# A helical minibinder against a leucine-rich repeat surface

The binder covered a row of strands and their flanking loops on leucine-rich repeat-containing protein 72 from teleost fish. This surface had aromatic side chains at either end and a mixture of aliphatic and charged ones between them. The starting design, a 71-residue minibinder with three helices, lay across it mainly through helix 3.

Target sequence: MDHHTSGQHSQPSFQWLSFAHQGLTEIPNEAILTQTDTLEVLDLSYNLPYWNPALLGQLEKLSTLILDCNNYTSHIKFPYMPSVTTVCINKNKINNLPVFVEEIRRKFPNIKILSMMNNEAAPSYFNGGSLTQYKDYRQYVISQIPGLEILDDTEVLEKERAQARKTYRLQHSSHSSRKRRGDTSKKDTHTHT

Starting binder: MSLEELLRAFQEHLSRNEIEDAVRAAREFEERLRAKAEEILERGEPVSEDDIDLYLLYLRFKAYKEALERR

Predicted complex (target, then binder):
């Protein structure tokens, strides 16, 4: 009997909750709150729950947050969640990359894996984006999240990180205006409008 | 066992707190989806909604497996 059926005793255990495909309209706070000290994986895929993020800040052991296939936008807000290393938010309604990436960087300081495929802000062949759009998107995210190891199921290579630093080092911050054509490192196709 | 039966088994094991069985089901599900996911990526355009949903399902189980193995 190795399924640890002695649930009344203080047995340290891996814990997770998946509410995928349950048609929830609200995050099930009571189920989550009873596991704040142990919960490691929370999957809310395919539900569209009302987003009340304050509760998530109490999940001290959470490593993996999955929000795939909902209708969340770029203005989603998270509490500070330093234990989370994996965030999946594929197939949502994220359409403002800088706004979203800034929130991710600030609230998930130890993030290593981000997956946000099939969002308008993440062009790829899944949603008809060109290779150029995909590469620009990828370099931007890599430049903004220095500890990221995997983006959209693809390992971040050191060459990619070096290129992202060259592309974005002169645009350090507030707004993207236009790409810098005057970068003296002679980047190839600096197309301007 | 079909992919649908594996998914159901995974969910049932989790609901019963049968973690080792759930891990085994997640590993098997992820392995069987890997070949299909690689095919979708290699085929290129067009990508159907069913292909997207299958690839996202593969990624979700990959994340489950990785979280369980980190334990």
């Amino acid at each position: 009997m190795d399924h640890h059926t002695s649930g009344q005793h203080s047995q340290p255990s891996f814990q997770w909750l998946s509410f995928a495909h349950q048609g929830l309209t609200e995050i099930p706070n009571e189920a989550i709150l009873t596991q704040t000290d142990t919960l490691e994986v929370l999957d809310l895929s395919y539900n569209l729950p009302y987003w009340n993020p304050a509760l998530l800040g109490q999940l001290e052991k959470l490593s993996t947050l999955i929000l795939d296939c909902n209708n969340y936008t770029s203005h989603i807000k998270f509490p500070y969640m330093p234990s989370v290393t994996t965030v999946c938010i594929n197939k949502n309604k994220i359409n403002n990359l800088p706004v979203f990436v800034e929130e991710i960087r600030r609230k998930f300081p130890n993030i290593k894996i981000l997956s946000m495929m099939n969002n308008e802000a993440a062009p790829s062949y899944f949603n008809g984006g060109s290779l150029t759009q995909y590469k620009d998107y990828r370099q931007y995210v890599i430049s903004q999240i220095p500890g990221l190891e995997i983006l959209d199921d693809t390992e971040v290579l050191e060459k990619e990180r070096a290129q992202a630093r060259k592309t974005y080092r002169l645009q350090h911050s507030s707004h993207s205006s236009r790409k810098r054509r005057g970068d003296t490192s002679k980047k190839d196709t600096h197309t301007h409008t | 066992m079909s992919l649908e039966e594996l998914l159901r088994a995974f969910q049932e094991h989790l609901s019963r707190n049968e973690i080792e069985d759930a891990v085994r089901a997640a590993r098997e599900f992820e392995e069987r989806l890997r070949a299909k996911a690689e095919e979708i990526l290699e085929r290129g355009e067009p990508v159907s909604e069913d292909d997207i949903d299958l690839y996202l399902l593969y990624l979700r189980f990959k994340a489950y497996k990785e979280a369980l193995e980190r334990r």

Structures and outcomes alike were computed, and nothing was measured at the bench. Each variant was made from and compared with the parent, the best design up to that point.

## Helix 3 and its flanking loops

Variant 1 combined valine 47 to proline, leucine 57 to isoleucine, leucine 68 to valine and glutamate 69 to arginine. It scored above the starting design and became the parent. In the loop before helix 3, Pro47 kept valine's contact with target Tyr125. Within the helix, Val68 still met target Phe14, while positions 57 and 69 had no lasting target contact before or after. The binder shifted, bringing its Glu66 against target Ile113 and taking its Leu14 off target Trp16. No single mutation could be credited.

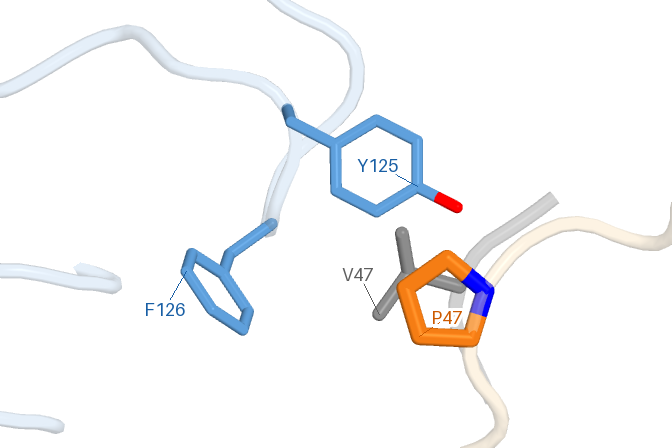
Valine 47 to proline beside target Tyr125 and Phe126, with the old side chain gray, the new one orange and target residues blue. In every panel, a dashed line is a polar contact in that particular model; the description keeps to bonds found in a majority of the models.

Variant 2, arginine 71 to valine at the binder's C-terminus, scored below the parent. Arginine had formed a salt bridge with target Glu40 and hydrogen bonds to the backbone of target Pro12 and Ser13. Valine rested against target Ser13 and Phe14, but its side chain could make none of those polar bonds, which probably accounted for the decline.

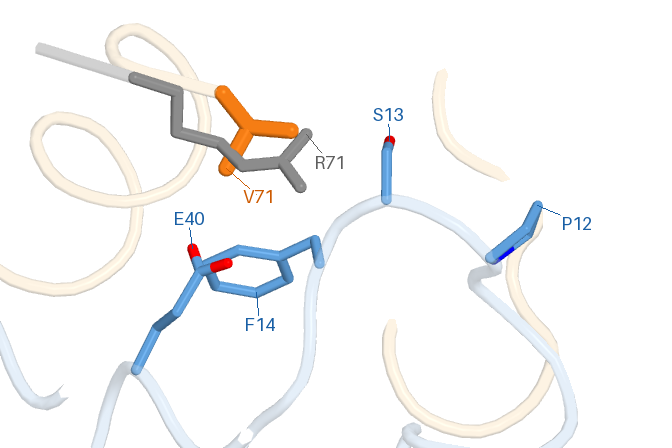
Arginine 71 to valine, with target Pro12, Ser13, Phe14 and Glu40.

## Helix 1 and the central strands

Variant 3 changed glutamate 12 to proline, and predicted affinity fell sharply. Glutamate had only grazed target Trp16, and proline made no stable contact. The binder moved, and its neighboring Gln11 no longer packed against Trp16. Proline lacks the backbone hydrogen that a helix needs for bonding, so distortion of helix 1 was a likelier cause than loss of the acid.

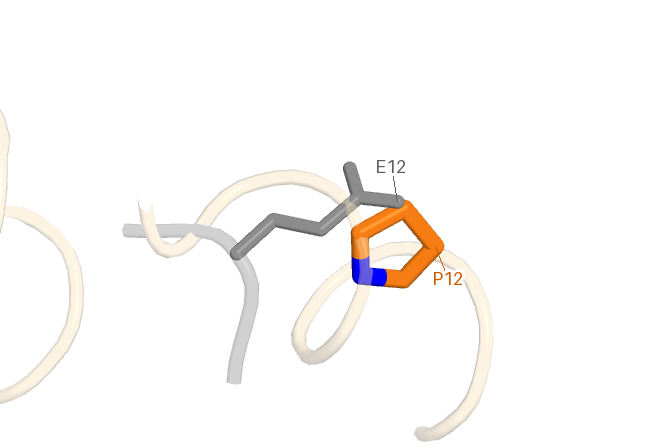
Glutamate 12 to proline, with the old binder laid onto the new pose and no target residue near enough to draw.

Variant 4 carried glutamate 4 to methionine, glutamine 11 to asparagine, aspartate 53 to serine and alanine 63 to tyrosine. The calculation strongly disfavored it. On helix 1, Met4 lost a faint contact with target His21, and Asn11 lost glutamine's packing and backbone hydrogen bond with target Trp16. On helix 3, Ser53 gave up the salt bridge to target Lys91, and the bulky Tyr63 met target Cys88 where alanine had met Ile66. The pose also changed, and the damage could not be divided among the mutations.

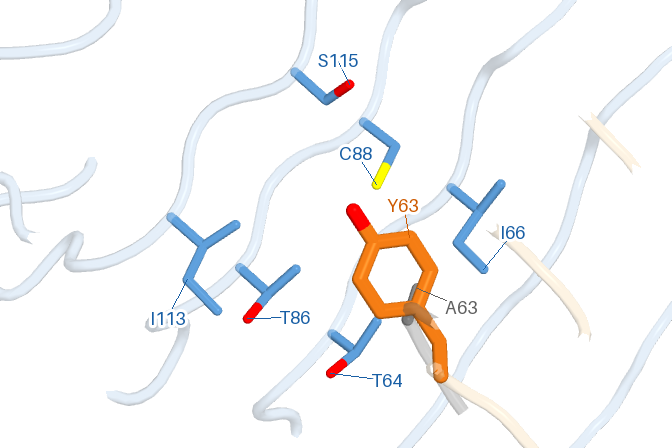
Alanine 63 to tyrosine among target Thr64, Ile66, Thr86, Cys88, Ile113 and Ser115.

With leucine 14 to valine, variant 5 rose in predicted affinity and was carried forward. Leucine at this helix 1 position had touched target Phe14 alone, whereas valine lay against both Phe14 and Trp16. The shorter, branched side chain appeared to fit the aromatic pair better. Farther away, binder Glu4 gained a hydrogen bond to target His21, although binder Tyr64 lost its packing with target Phe14 and Val41.

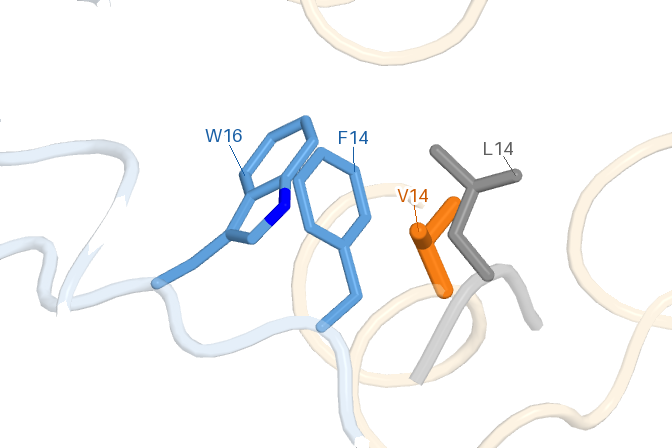
Leucine 14 to valine beside target Phe14 and Trp16.

## The C-terminal half of helix 3

Variant 6, arginine 70 to leucine, scored far below the parent. Arginine had lightly brushed target Thr85, Lys112, Ile113 and Glu149, and leucine retained only the slight touch on Thr85. Binder Val14 also came off target Phe14. Losing a positive charge near Glu149 may have mattered, though such faint contacts did not fully explain so large a drop.

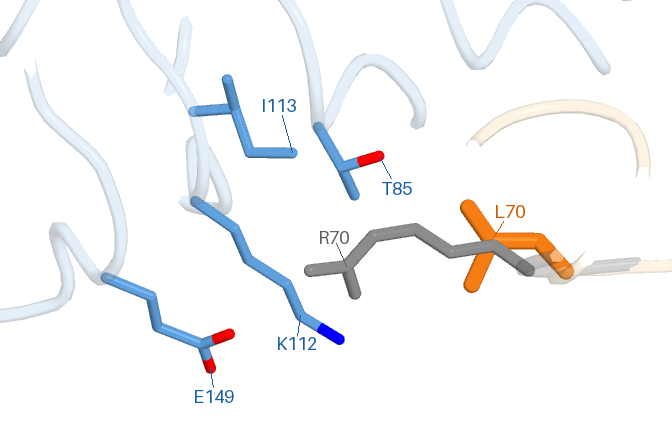
Arginine 70 to leucine, with target Thr85, Lys112, Ile113 and Glu149.

Alanine 63 to serine, in variant 7, was heavily disfavored. Alanine had sat at the edge of contact with target Ile66 and Cys88. Serine stayed there and also skimmed target Thr64 and Thr86, without gaining a hydrogen bond. The contacts changed little, but an unpaired hydroxyl in a partly nonpolar space could have been costly.

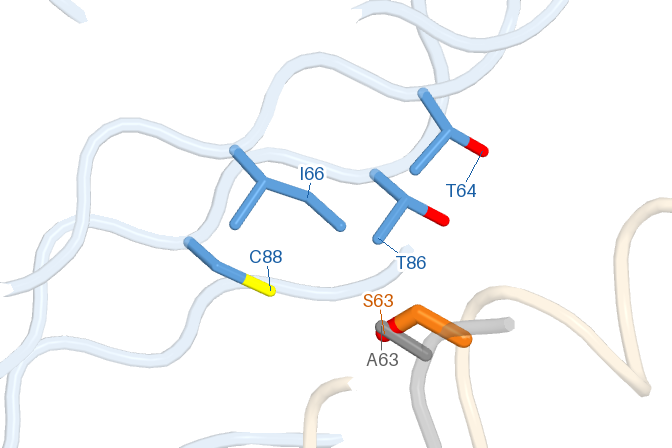
Alanine 63 to serine near target Thr64, Ile66, Thr86 and Cys88.

## Around the target's N-terminal aromatic patch

Variant 8 changed asparagine 17 to serine, and predicted affinity fell. From the loop after helix 1, asparagine had formed a hydrogen bond to the target's Gln11. Serine held no persistent contact, presumably because it was too short to reach the same partner.

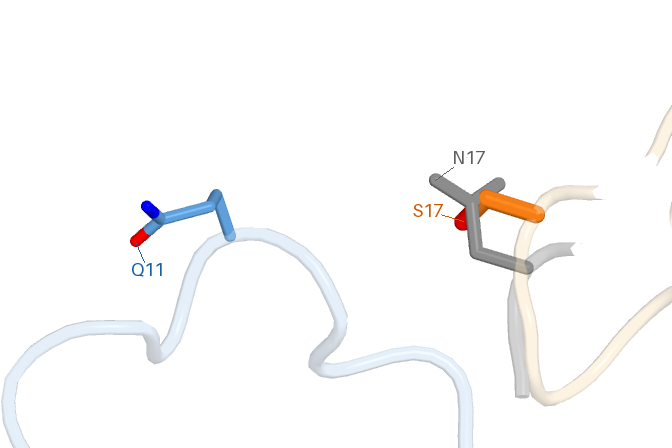
Asparagine 17 to serine, with target Gln11.

Variant 9, serine 15 to valine, was favored by the calculation and became the parent. Serine, near the end of helix 1, had only skirted target Phe14 and Trp16. Valine packed against Trp16, and binder Arg71 gained a hydrogen bond to the backbone of target Ser13. Replacing a hydroxyl with nonpolar bulk probably covered the tryptophan ring more effectively.

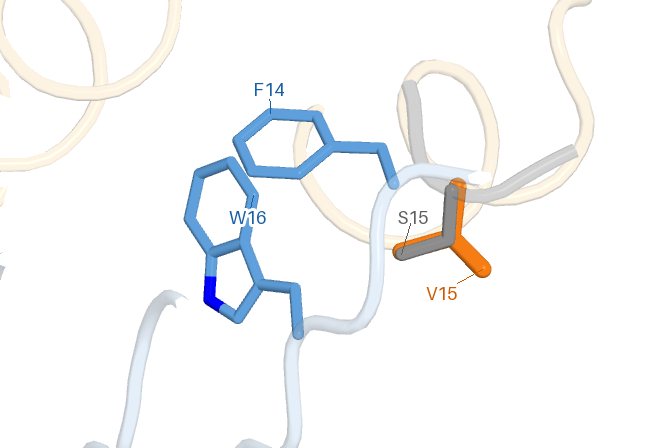
Serine 15 to valine beside target Phe14 and Trp16.

Predicted affinity fell steeply in variant 10, valine 68 to glutamate. In this parent, Val68 reached from helix 3 to pack against target Trp16, which glutamate hardly touched. Helix 1 contacts also changed: binder Glu4 lost target His21, and binder Gln11 lost its bond to the Trp16 backbone, while binder Ile19 came against that tryptophan. A carboxylate seemed a poor substitute for nonpolar packing here.

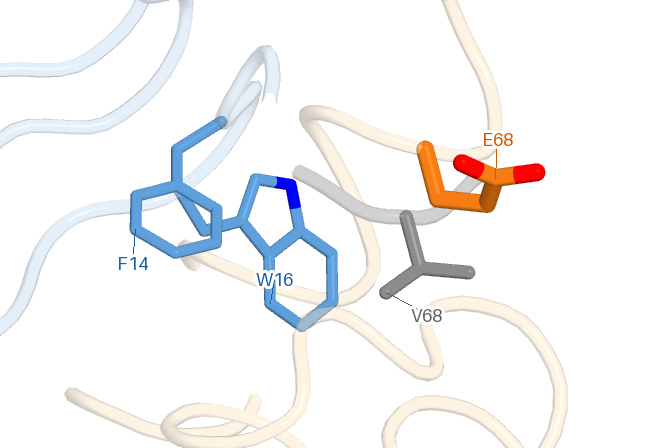
Valine 68 to glutamate, with target Phe14 and Trp16.

Variant 11, leucine 7 to alanine, scored far below the parent. Neither residue had a steady contact with the target, yet the binder shifted and its Glu4 and Gln11 lost their hydrogen bonds to target His21 and Trp16. Leucine may have supported helix 1 through packing within the binder, a role alanine would be too small to fill.

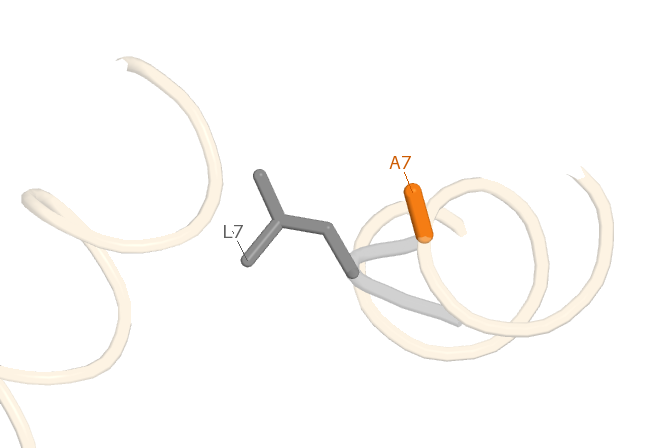
Leucine 7 to alanine, with the old binder superimposed on the new pose and no target residue close enough to show.

Variant 12 changed valine 68 to arginine and was strongly disfavored. Arginine made only glancing contact with target Trp16, and the same helix 1 bonds disappeared as with glutamate. Since opposite charges gave the same result, the likely problem was the loss of a hydrophobic side chain beside the ring.

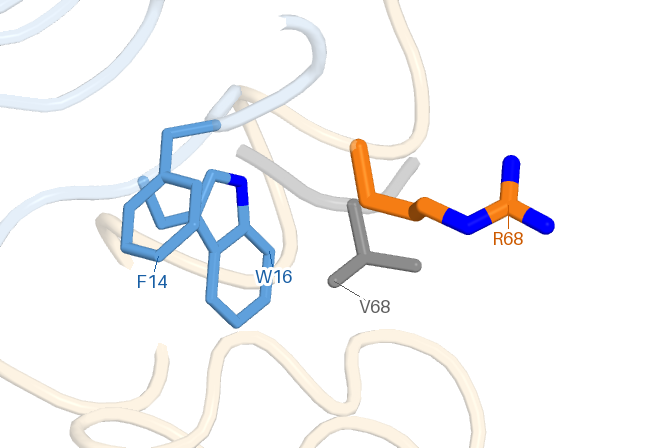
Valine 68 to arginine, with target Phe14 and Trp16.

Variant 13, glutamate 12 to glutamine, scored about level with the parent and was not kept. Neither side chain engaged the target consistently. The charge therefore seemed dispensable, supporting the inference that proline at this position had acted through the backbone.

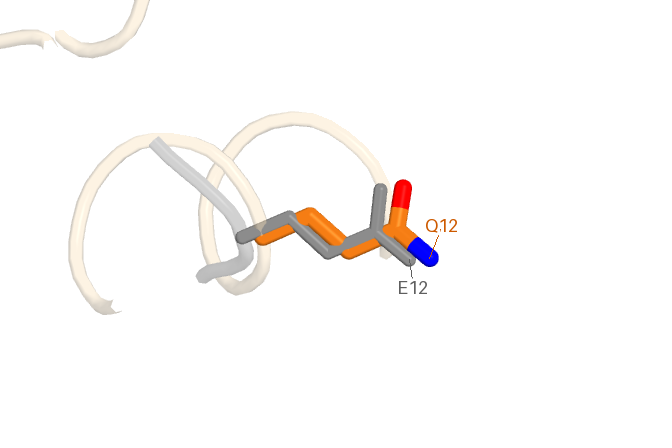
Glutamate 12 to glutamine, with no target residue close enough to draw.

## The loop before helix 3 and the central contacts

Variant 14 reverted proline 47 to valine and left predicted affinity essentially unchanged, so proline stayed. Proline had lain against target Tyr125 and Phe126, while valine reached only Tyr125. The extra contact apparently added little in this parent, which suggested that the gain in variant 1 may have come from its other mutations.

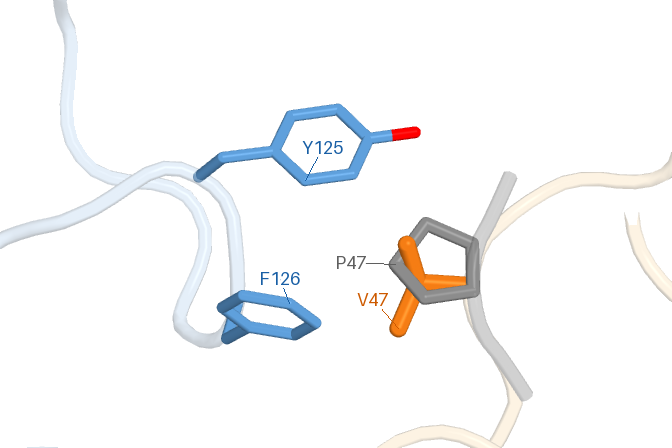
Proline 47 to valine beside target Tyr125 and Phe126.

Arginine 60 to leucine put variant 15 far below the parent. From the middle of helix 3, arginine had formed a salt bridge with target Asp43 and leaned on Ser45. Leucine met target Ile66 instead, and binder Gln11 lost its hold on target Trp16. The new hydrophobic contact apparently could not make up for the missing charge pair.

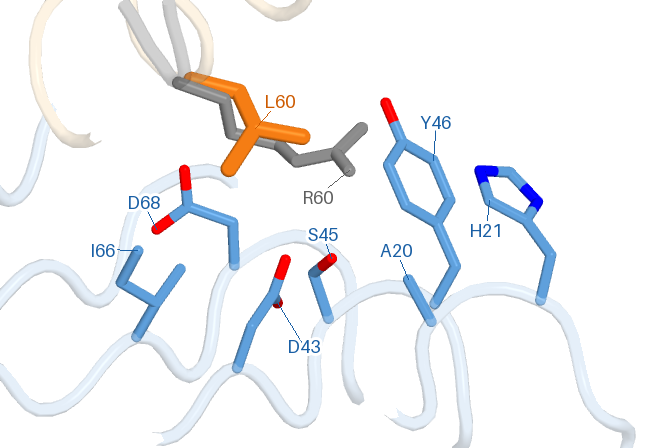
Arginine 60 to leucine among target residues including Asp43, Ser45, Ile66 and Asp68.

Variant 16 combined glutamine 11 to arginine, proline 46 to aspartate, lysine 62 to methionine and tyrosine 64 to arginine. Predicted affinity fell sharply. The binder could not be placed reliably, so only the parent's contacts could be read. Binder Gln11 had bonded to the backbone of target Trp16, Pro46 had grazed target Tyr125, and Lys62 had paired with target Asp153. Binder Tyr64 had packed against target Trp16, Asp43 and Ile66 and formed hydrogen bonds to Ser18 and Asp43. Any of these changes could have contributed, and none was tested alone.

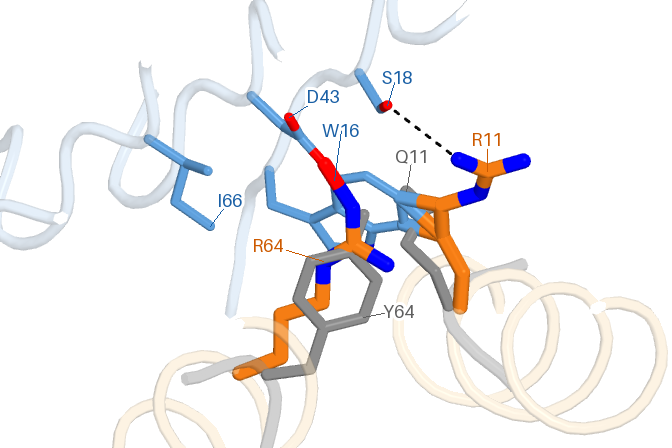
Tyrosine 64 to arginine and glutamine 11 to arginine, with target Trp16, Ser18, Asp43 and Ile66.

## The whole interface

Variant 9 was the best overall and scored far above the starting design. It held the four mutations of variant 1, plus leucine 14 to valine and serine 15 to valine, and its interface was predicted with confidence.

Final binder: MSLEELLRAFQEHVVRNEIEDAVRAAREFEERLRAKAEEILERGEPPSEDDIDLYLIYLRFKAYKEAVRRR

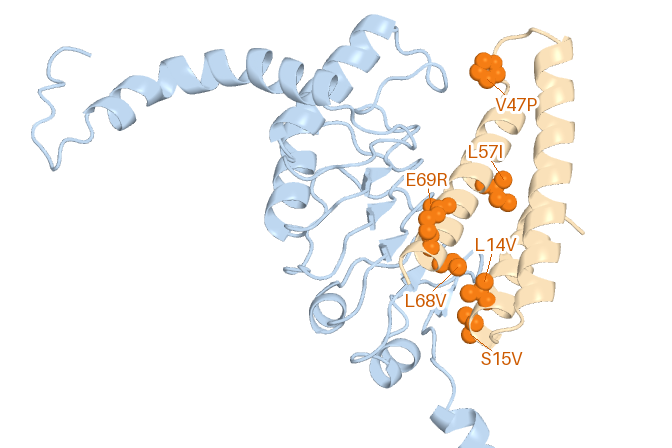
The final complex, with the target pale blue, the binder pale orange and side chains that differ from the start as orange spheres.

At target Phe14 and Trp16, the predictions favored compact hydrophobic side chains, with valines at binder positions 14, 15 and 68. Polar residues bordered this patch: binder Gln11 bonded to the Trp16 backbone, Glu4 bonded to target His21, and asparagine was preferred to serine at position 17.

Along helix 3 and its tail, the predictions favored arginines at 60, 70 and 71, facing target Asp43, Glu149 and Glu40, respectively. The modelled interface also rested on binder Tyr64, whose ring packed while its hydroxyl bonded, and on salt bridges from binder Asp53 to target Lys91 and binder Lys62 to target Asp153. Those three binder residues were changed only alongside others. Binder Ile52, Tyr55 and Leu59 gave nonpolar cover to the patch around target Met117 and Phe126 and were never varied.

The calculation disfavored either charge at binder position 68, aliphatic replacements for those three arginines, serine in place of Ala63, proline at 12 within helix 1, and trimming Leu7 to alanine. It tolerated glutamine at 12 and valine at 47.